The target is a phage associated protein from Lactobacillaceae.

Target sequence: MAVQLANWLRVENYFEREGDLNIDPLTQMKVIKLLYIAYGRFLAATGNKLFSSTIVHFQYGPLITEVHDKFNGKSVLDIDKPDKEAMDDYNLVSQDGEIADLLSKVNEDYINYNAARLSKQTHQPGSPWDLTPDRQVIKDQLIFDTFKRGIEE

Starting binder sequence: EPPRLGVDALEQRYVRLLRRRIRDDPAFSARLAGRDDAWLQENARRKMAEIDEDGDGLLTLAEFQRGMRRR

Backbone model:
């Protein structure tokens, strides 16, 4: 589920911040953008969906409805201290080496991007977000076609 | 009760970090020349076993962080 992957990223961010105080706090918007990138990479590489949650056109970029609903009202998702739910999700997701490697690589590639920069990236003309009307589902075919060309928008 | 991480999950994370450093740091890569993936896995297993003093396969965040800062 997308929430379990989001919790993996939250716990990983906690680990990264313990080792480097210059890493920015994790926001809901950044988590959602990282998961969108991971979804696109997985879809382009395998033809399969990383998660079943809908991805919709939102003012600030692609929105993953399940994650937004889970963390509604919270803009900051960094963890001072991981709780049991987040730790259990981290343990579970880590059992799948392919998914853990995917998330780790996406996190690493975008470690220094803030949510605004990722939002701007997904707003580029011709991106799946740009081609999708407001509040409508961003079709997998658009995401696949874009990421297959090596364009992470 | 403090939350705990599975030693297996932390072991795999440690292997990922080693692979990344080998990829990105030529001096580190040179020091490990001749070490294959099996060695990396075993090295990670040994490190987690040192940190998991109770041997129960679970670590608090504090235990993990303290152990990872010791080299």
């Amino acid at each position: 589920m997308a929430v379990q992957l989001a919790n993996w990223l939250r716990v990983e961010n906690y680990f990264e911040r313990e080792g480097d105080l210059n890493i920015d706090p994790l926001t809901q918007m950044k988590v959602i953008k990282l998961l969108y990138i991971a979804y696109g990479r997985f879809l382009a590489a395998t033809g399969n969906k990383l998660f079943s949650s809908t991805i919709v056109h939102f003012q600030y970029g692609p929105l993953i409805t399940e994650v937004h609903d889970k963390f509604n009202g919270k803009s900051v998702l960094d963890i001072d201290k991981p709780d049991k739910e987040a730790m259990d999700d981290y343990n579970l997701v880590s059992q799948d080496g392919e998914i853990a490697d995917l998330l780790s690589k996406v996190n690493e590639d975008y470690i220094n991007y803030n949510a605004a920069r990722l939002s701007k990236q997904t707003h580029q003309p011709g991106s799946p977000w740009d081609l999708t009307p407001d509040r409508q589902v961003i079709k997998d075919q658009l995401i696949f076609d874009t990421f297959k060309r090596g364009i992470e928008e | 009760e403090p939350p705990r991480l599975g030693v297996d999950a932390l072991e795999q994370r440690y292997v990922r970090l080693l692979r990344r450093r080998i990829r990105d740091d030529p001096a580190f890569s040179a020091r490990l020349a001749g070490r294959d993936d099996a060695w990396l896995q075993e090295n990670a297993r040994r490190k987690m076993a040192e940190i998991d003093e109770d041997g129960d396969g679970l670590l608090t965040l504090a235990e993990f962080q303290r152990g990872m800062r010791r080299r």

All structures and effects described here are computed predictions, plausible but not verified by experiment.

In silico, the binder mutation Leu61→Ala should leave affinity about the same as in the parent, the best design so far. Leu61, in helix 4, rests against target Tyr14, Phe15 and Pro82. The alanine variant cannot be placed reliably, so its contacts offer no explanation. Leucine is retained.

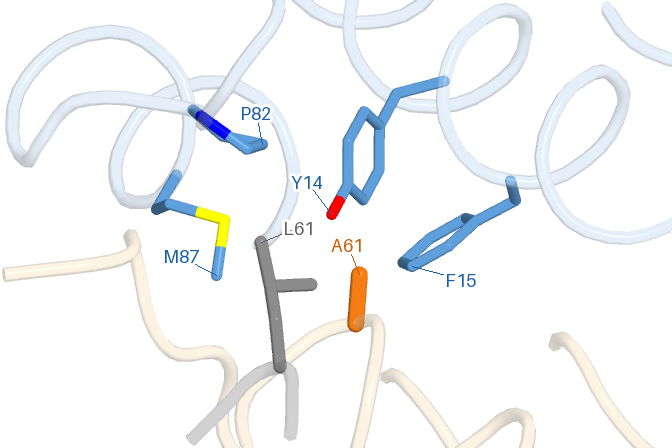
Leu61→Ala overlaid on the parent's pose near target Tyr14, Phe15, Pro82 and Met87, with the old side chain gray, the new one orange and target residues blue. Throughout, dashed lines are the polar contacts of just the one model drawn; the description keeps to bonds found in a majority of the models.

Given Gln65→Ile, the model expects essentially unaltered binding. This helix 4 position gives up a hydrogen bond to target Tyr14, keeps contact with Glu18 and now reaches Phe15. The added nonpolar contact may offset the lost polar one. The parent stands.

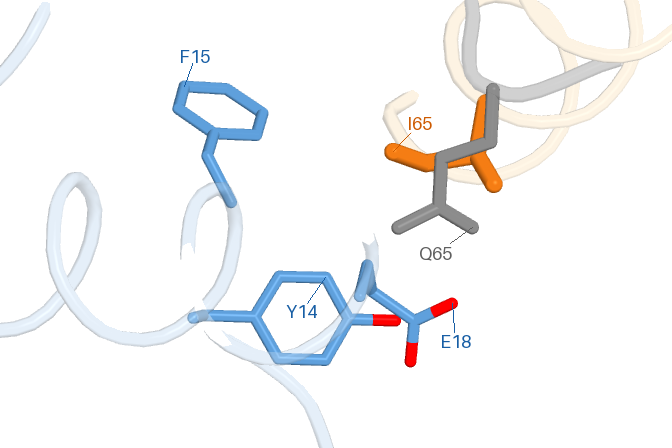
Gln65→Ile beside target Tyr14, Phe15 and Glu18.

In the Arg23→Lys variant, predicted recognition of the target roughly equals the parent's. Lysine at this helix 1 position loses the salt bridge to target Glu108 and remains near the like-charged Lys105. The bridge appears dispensable here, but the mutation is not adopted.

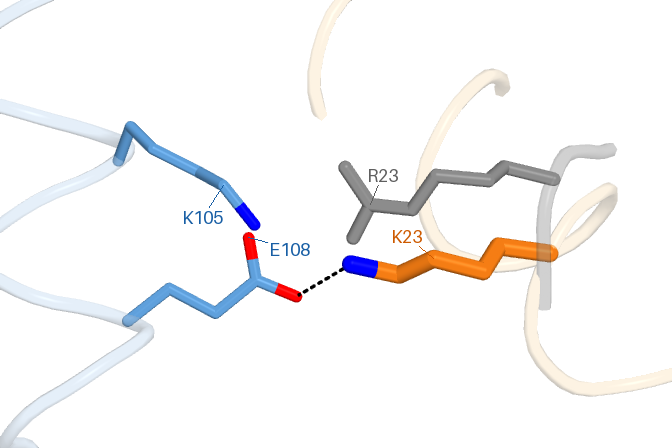
Arg23→Lys with target Lys105 and Glu108.

Relative to the parent, Leu5→Lys/Leu61→Asp is predicted to bind worse. Binder Leu5, in the N-terminal loop, lies against target Phe15 and Met87, and Leu61 adjoins it on the same patch. The variant's placement is uncertain. Charges are plausibly costly on this nonpolar surface, although the two effects cannot be separated.

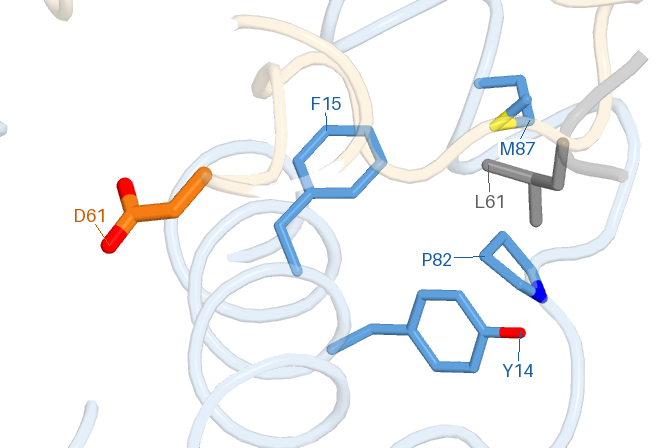
Leu61→Asp overlaid on the parent's pose, with target Tyr14, Phe15, Pro82 and Met87.

The binder bearing Arg13→Leu is predicted to engage the target far more tightly than the parent does. Arg13, in helix 1, touches target Phe15 and forms a salt bridge with Glu12, whereas leucine keeps only the Phe15 contact. Binder Arg16 also gains a hydrogen bond to target Tyr90, and binder Leu17 and Arg20 settle against target Glu16. A compact nonpolar side chain probably suits the aromatic ring better and lets the helix sit closer. This variant becomes the parent.

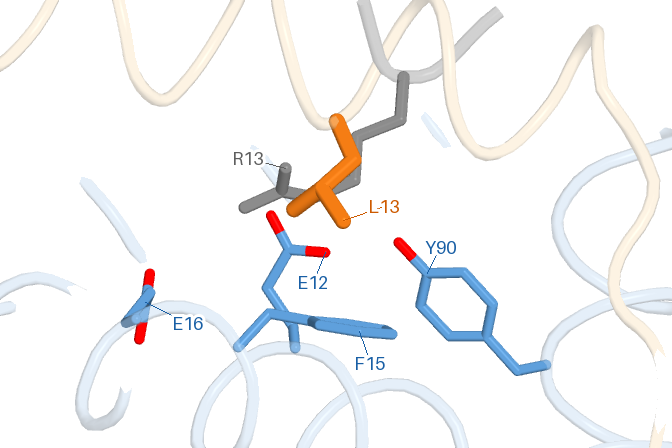
Arg13→Leu among target Glu12, Phe15, Glu16 and Tyr90.

In silico, Leu13→Met/Leu17→Ala/Arg20→Tyr should sharply lower affinity. The mutations alter three helix 1 anchors: Leu13 on target Phe15, Leu17 on Glu16, and Arg20, which touches Ile111 and forms salt bridges with Glu16 and Glu108. No dependable binding mode emerges. Losing the bridges is a plausible cause, but this step does not isolate it.

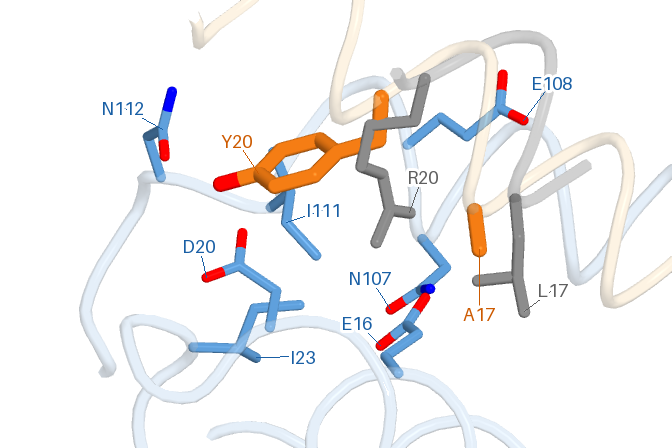
Arg20→Tyr and Leu17→Ala near target Glu16, Glu108 and Ile111.

Given Arg16→Lys, the model expects greatly diminished binding. Binder Arg16, in helix 1, lies against target Trp8 and Ser104, pairs with Glu12 and hydrogen-bonds to Tyr90. The lysine variant has no well-defined position. Since the charge is conserved, the site probably depends on the reach and multiple hydrogen-bond donors of arginine's flat guanidinium group.

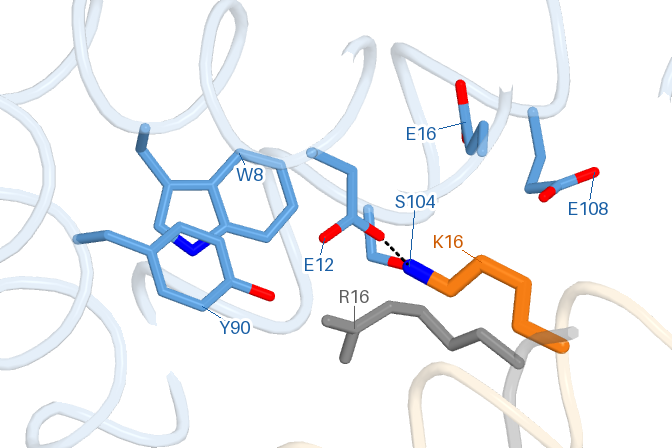
Arg16→Lys with target Trp8, Glu12, Tyr90 and Ser104.

In the Arg35→Lys variant, modelled recognition is on a par with the parent's. Neither side chain at this binder loop position makes lasting contact with the target, consistent with a neutral exchange. Arginine stays.

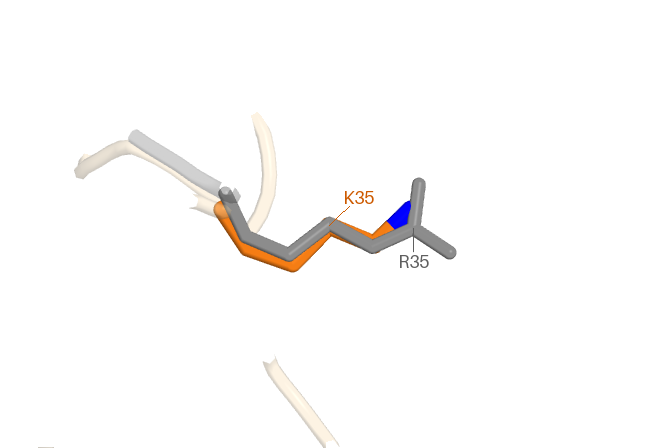
Arg35→Lys, with no target residue close enough to be drawn.

Relative to the parent, Leu13→Lys is expected to bind much worse. Leucine's contact with target Phe15 cannot be compared with lysine's, as the new complex is poorly determined. Together with the original arginine, the result suggests that positive charge is unwelcome here, despite the nearby target Glu12.

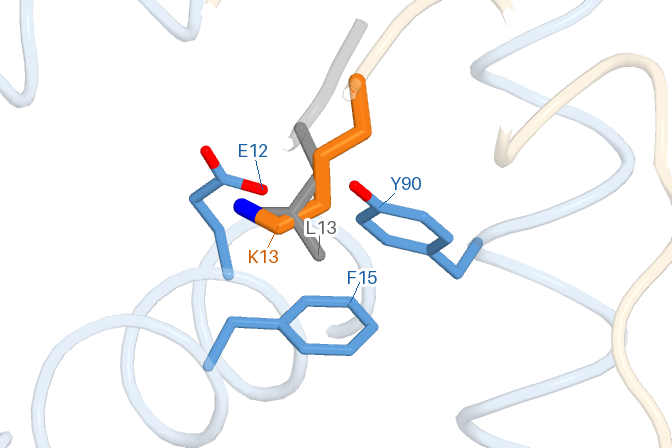
Leu13→Lys beside target Glu12, Phe15 and Tyr90.

The binder bearing Leu13→Met/Leu17→Arg is expected to engage the target about as tightly as the parent does. Methionine preserves the nonpolar contact with target Phe15, while Arg17 trades contact with Glu16 for a hydrogen bond to the Phe15 backbone. Binder Ala9 and Leu10 gain contacts with target Tyr90 and Phe15, respectively, and binder Arg20 leaves target Ile111. These shifts appear to balance, and the parent is kept.

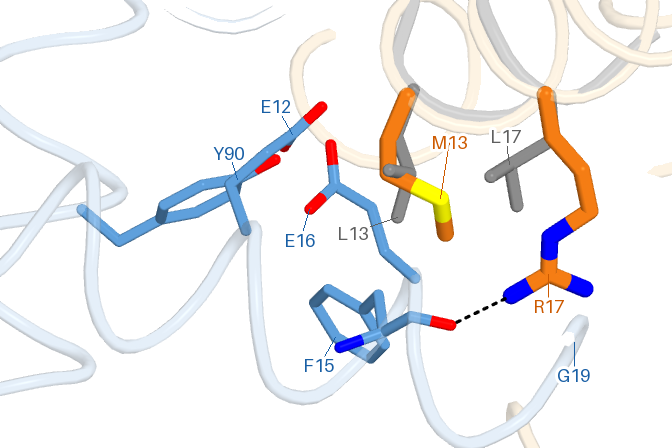
Leu13→Met/Leu17→Arg near target Glu12, Phe15, Glu16 and Tyr90.

In silico, Arg20→Tyr/Arg23→His should lower affinity substantially. In the parent, both arginines pair with target Glu108, and Arg20 also pairs with Glu16. The model finds no convincing arrangement for the variant. Two largely neutral rings presumably leave these acidic residues without partners.

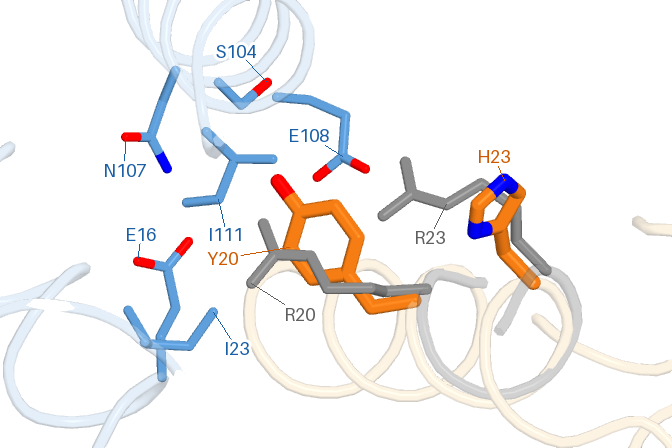
Arg20→Tyr/Arg23→His overlaid on the parent's pose, with target Glu16, Glu108 and Ile111.

Given Arg20→Asn, the model expects severely diminished binding. Asparagine only grazes target Glu16 and Asp20, and both salt bridges from this position disappear. Binder Arg23 also loses its bridge to target Glu108, suggesting that Arg20 holds this part of the helix in place.

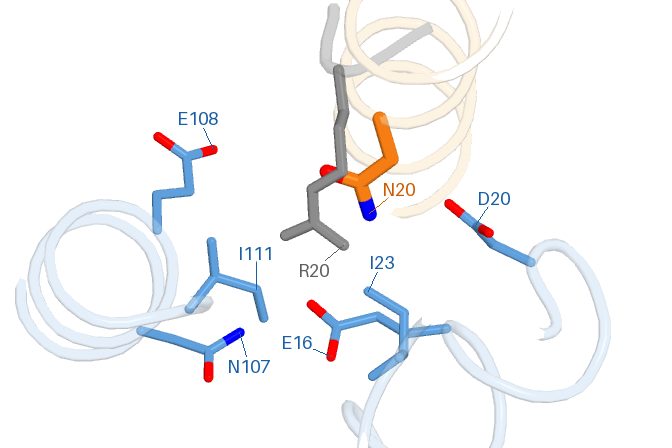
Arg20→Asn with target Glu16, Asp20, Glu108 and Ile111.

In the Arg20→Met variant, predicted recognition is far poorer than in the parent. Methionine is long and flexible but cannot form arginine's bridges to target Glu16 and Glu108. Its contacts remain unresolved, but length without charge seems insufficient.

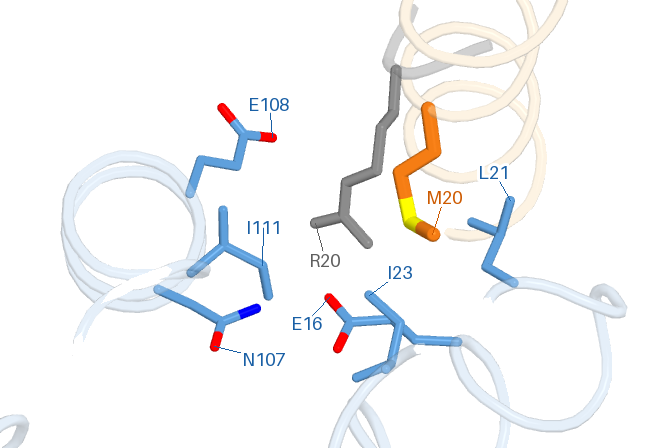
Arg20→Met near target Glu16, Ile23, Glu108 and Ile111.

Relative to the parent, Arg20→Leu is predicted to bind far worse. Leucine could in principle replace arginine's contact with target Ile111, but the variant docks ambiguously. Unlike binder position 13, this site apparently needs its salt bridges more than a nonpolar side chain.

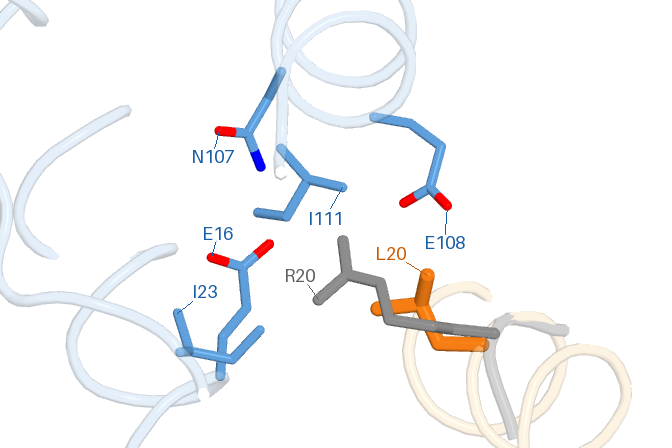
Arg20→Leu overlaid on the parent's pose, with target Glu16, Glu108 and Ile111.

The binder bearing Arg20→Lys is predicted to engage the target less tightly than the parent does. Lysine merely brushes target Ile23 and Ile111 and bridges neither glutamate, and binder Arg23 again loses target Glu108. The drop is smaller than with uncharged replacements, so charge probably helps, while spanning both glutamates seems to require arginine.

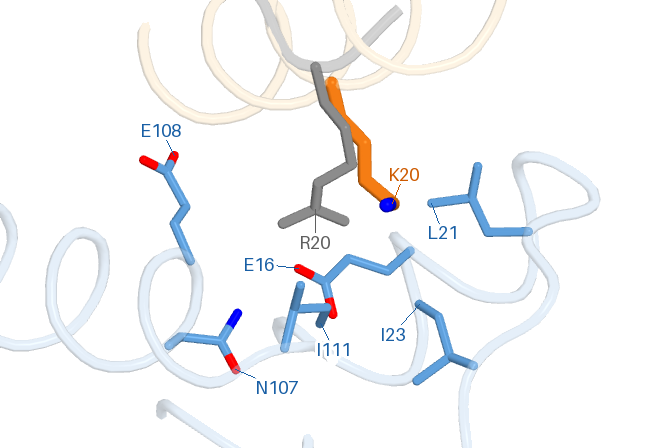
Arg20→Lys among target Glu16, Ile23, Glu108 and Ile111.

In silico, Leu5→Tyr/Gly6→Val/Phe64→Lys should greatly reduce affinity. In the parent, Leu5 and the helix 4 residue Phe64 both contact target Phe15, and the backbone of loop residue Gly6 hydrogen-bonds to target Asn91. The variant's orientation is unclear. Added bulk at position 5, branching at 6 or charge at 64 could each be responsible.

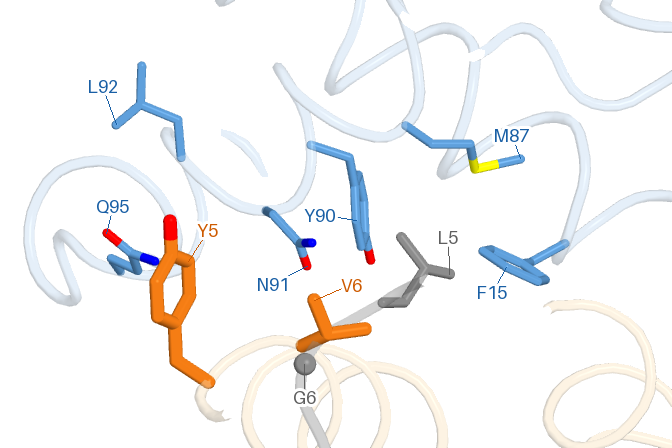
Leu5→Tyr and Gly6→Val overlaid on the parent's pose, with target Phe15, Met87, Tyr90 and Asn91.

Given Gly6→Lys/Phe64→Tyr, the model expects greatly improved binding. Lys6 keeps the backbone hydrogen bond to target Asn91 and now also rests against that residue. Tyr64 maintains an aromatic contact with target Phe15, and binder Ala9 gains contact with target Tyr90. Extending the interface while preserving its anchors may explain the gain, though neither mutation can be credited alone. Both are carried forward.

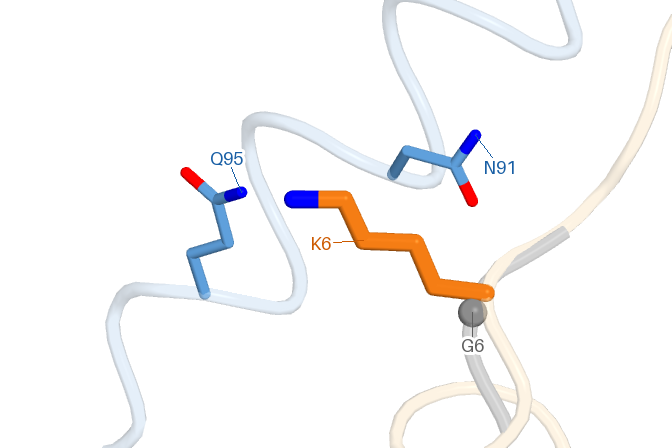
Gly6→Lys beside target Asn91 and Gln95.

In the Arg35→Lys/Leu61→Ala/Gln65→Ile variant, predicted recognition is improved over the parent. Lys35 stays clear of the target. Ala61 retains target Phe15 but gives up Tyr14, Lys81 and Pro82, while Ile65 replaces hydrogen bonds to Tyr14 and Glu18 with close packing against both. Binder Pro3 picks up target Pro82, and binder Arg20 loses packing against target Glu16 but keeps the salt bridge. Each mutation was about neutral alone in an earlier parent, so the gain may depend on their combination or on the intervening changes. All three are adopted.

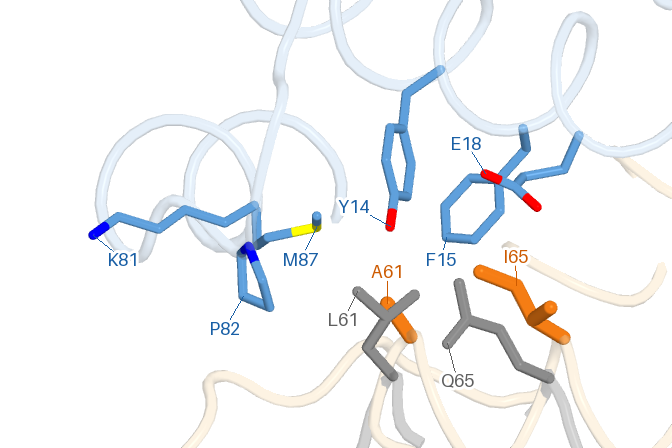
Leu61→Ala and Gln65→Ile with target Tyr14, Phe15, Glu18 and Pro82.

This variant is the best design overall. It carries Gly6→Lys/Arg13→Leu/Arg35→Lys/Leu61→Ala/Phe64→Tyr/Gln65→Ile and is predicted to bind far better than the starting binder, with a confidently modelled interface.

Final binder sequence: EPPRLKVDALEQLYVRLLRRRIRDDPAFSARLAGKDDAWLQENARRKMAEIDEDGDGLLTAAEYIRGMRRR

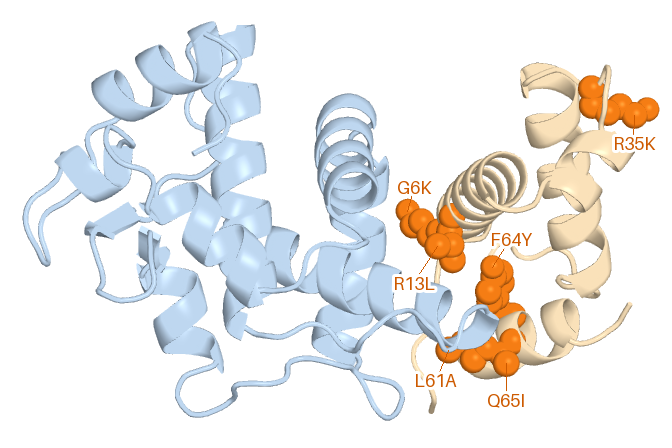
The final complex, with the target pale blue, the binder pale orange and side chains that differ from the start as orange spheres.

The predictions favor a binder that surrounds target Phe15 with nonpolar or aromatic side chains, supplied here by Leu5, Leu10, Leu13, Ala61 and Tyr64, with Ile65 covering the adjacent target Tyr14 and Glu18. Binder position 13 suits leucine and tolerates methionine, at least alongside Arg17. The binder's N-terminal loop should keep its backbone hydrogen bonds to target Asn91, and the combination of Lys6 and Tyr64 is favored.

On the polar side, the predictions favor arginine at binder position 16, reaching target Trp8, Glu12 and Tyr90, and at position 20, bridging target Glu16 and Glu108. Binder Arg23 and Arg69 add peripheral salt bridges to target Glu108 and Glu18, respectively. The model disfavors replacing Arg16 or Arg20, even with lysine, and placing positive charge at position 13. Charges at positions 5, 61 and 64 also look best avoided, although these appear only in combination with other mutations.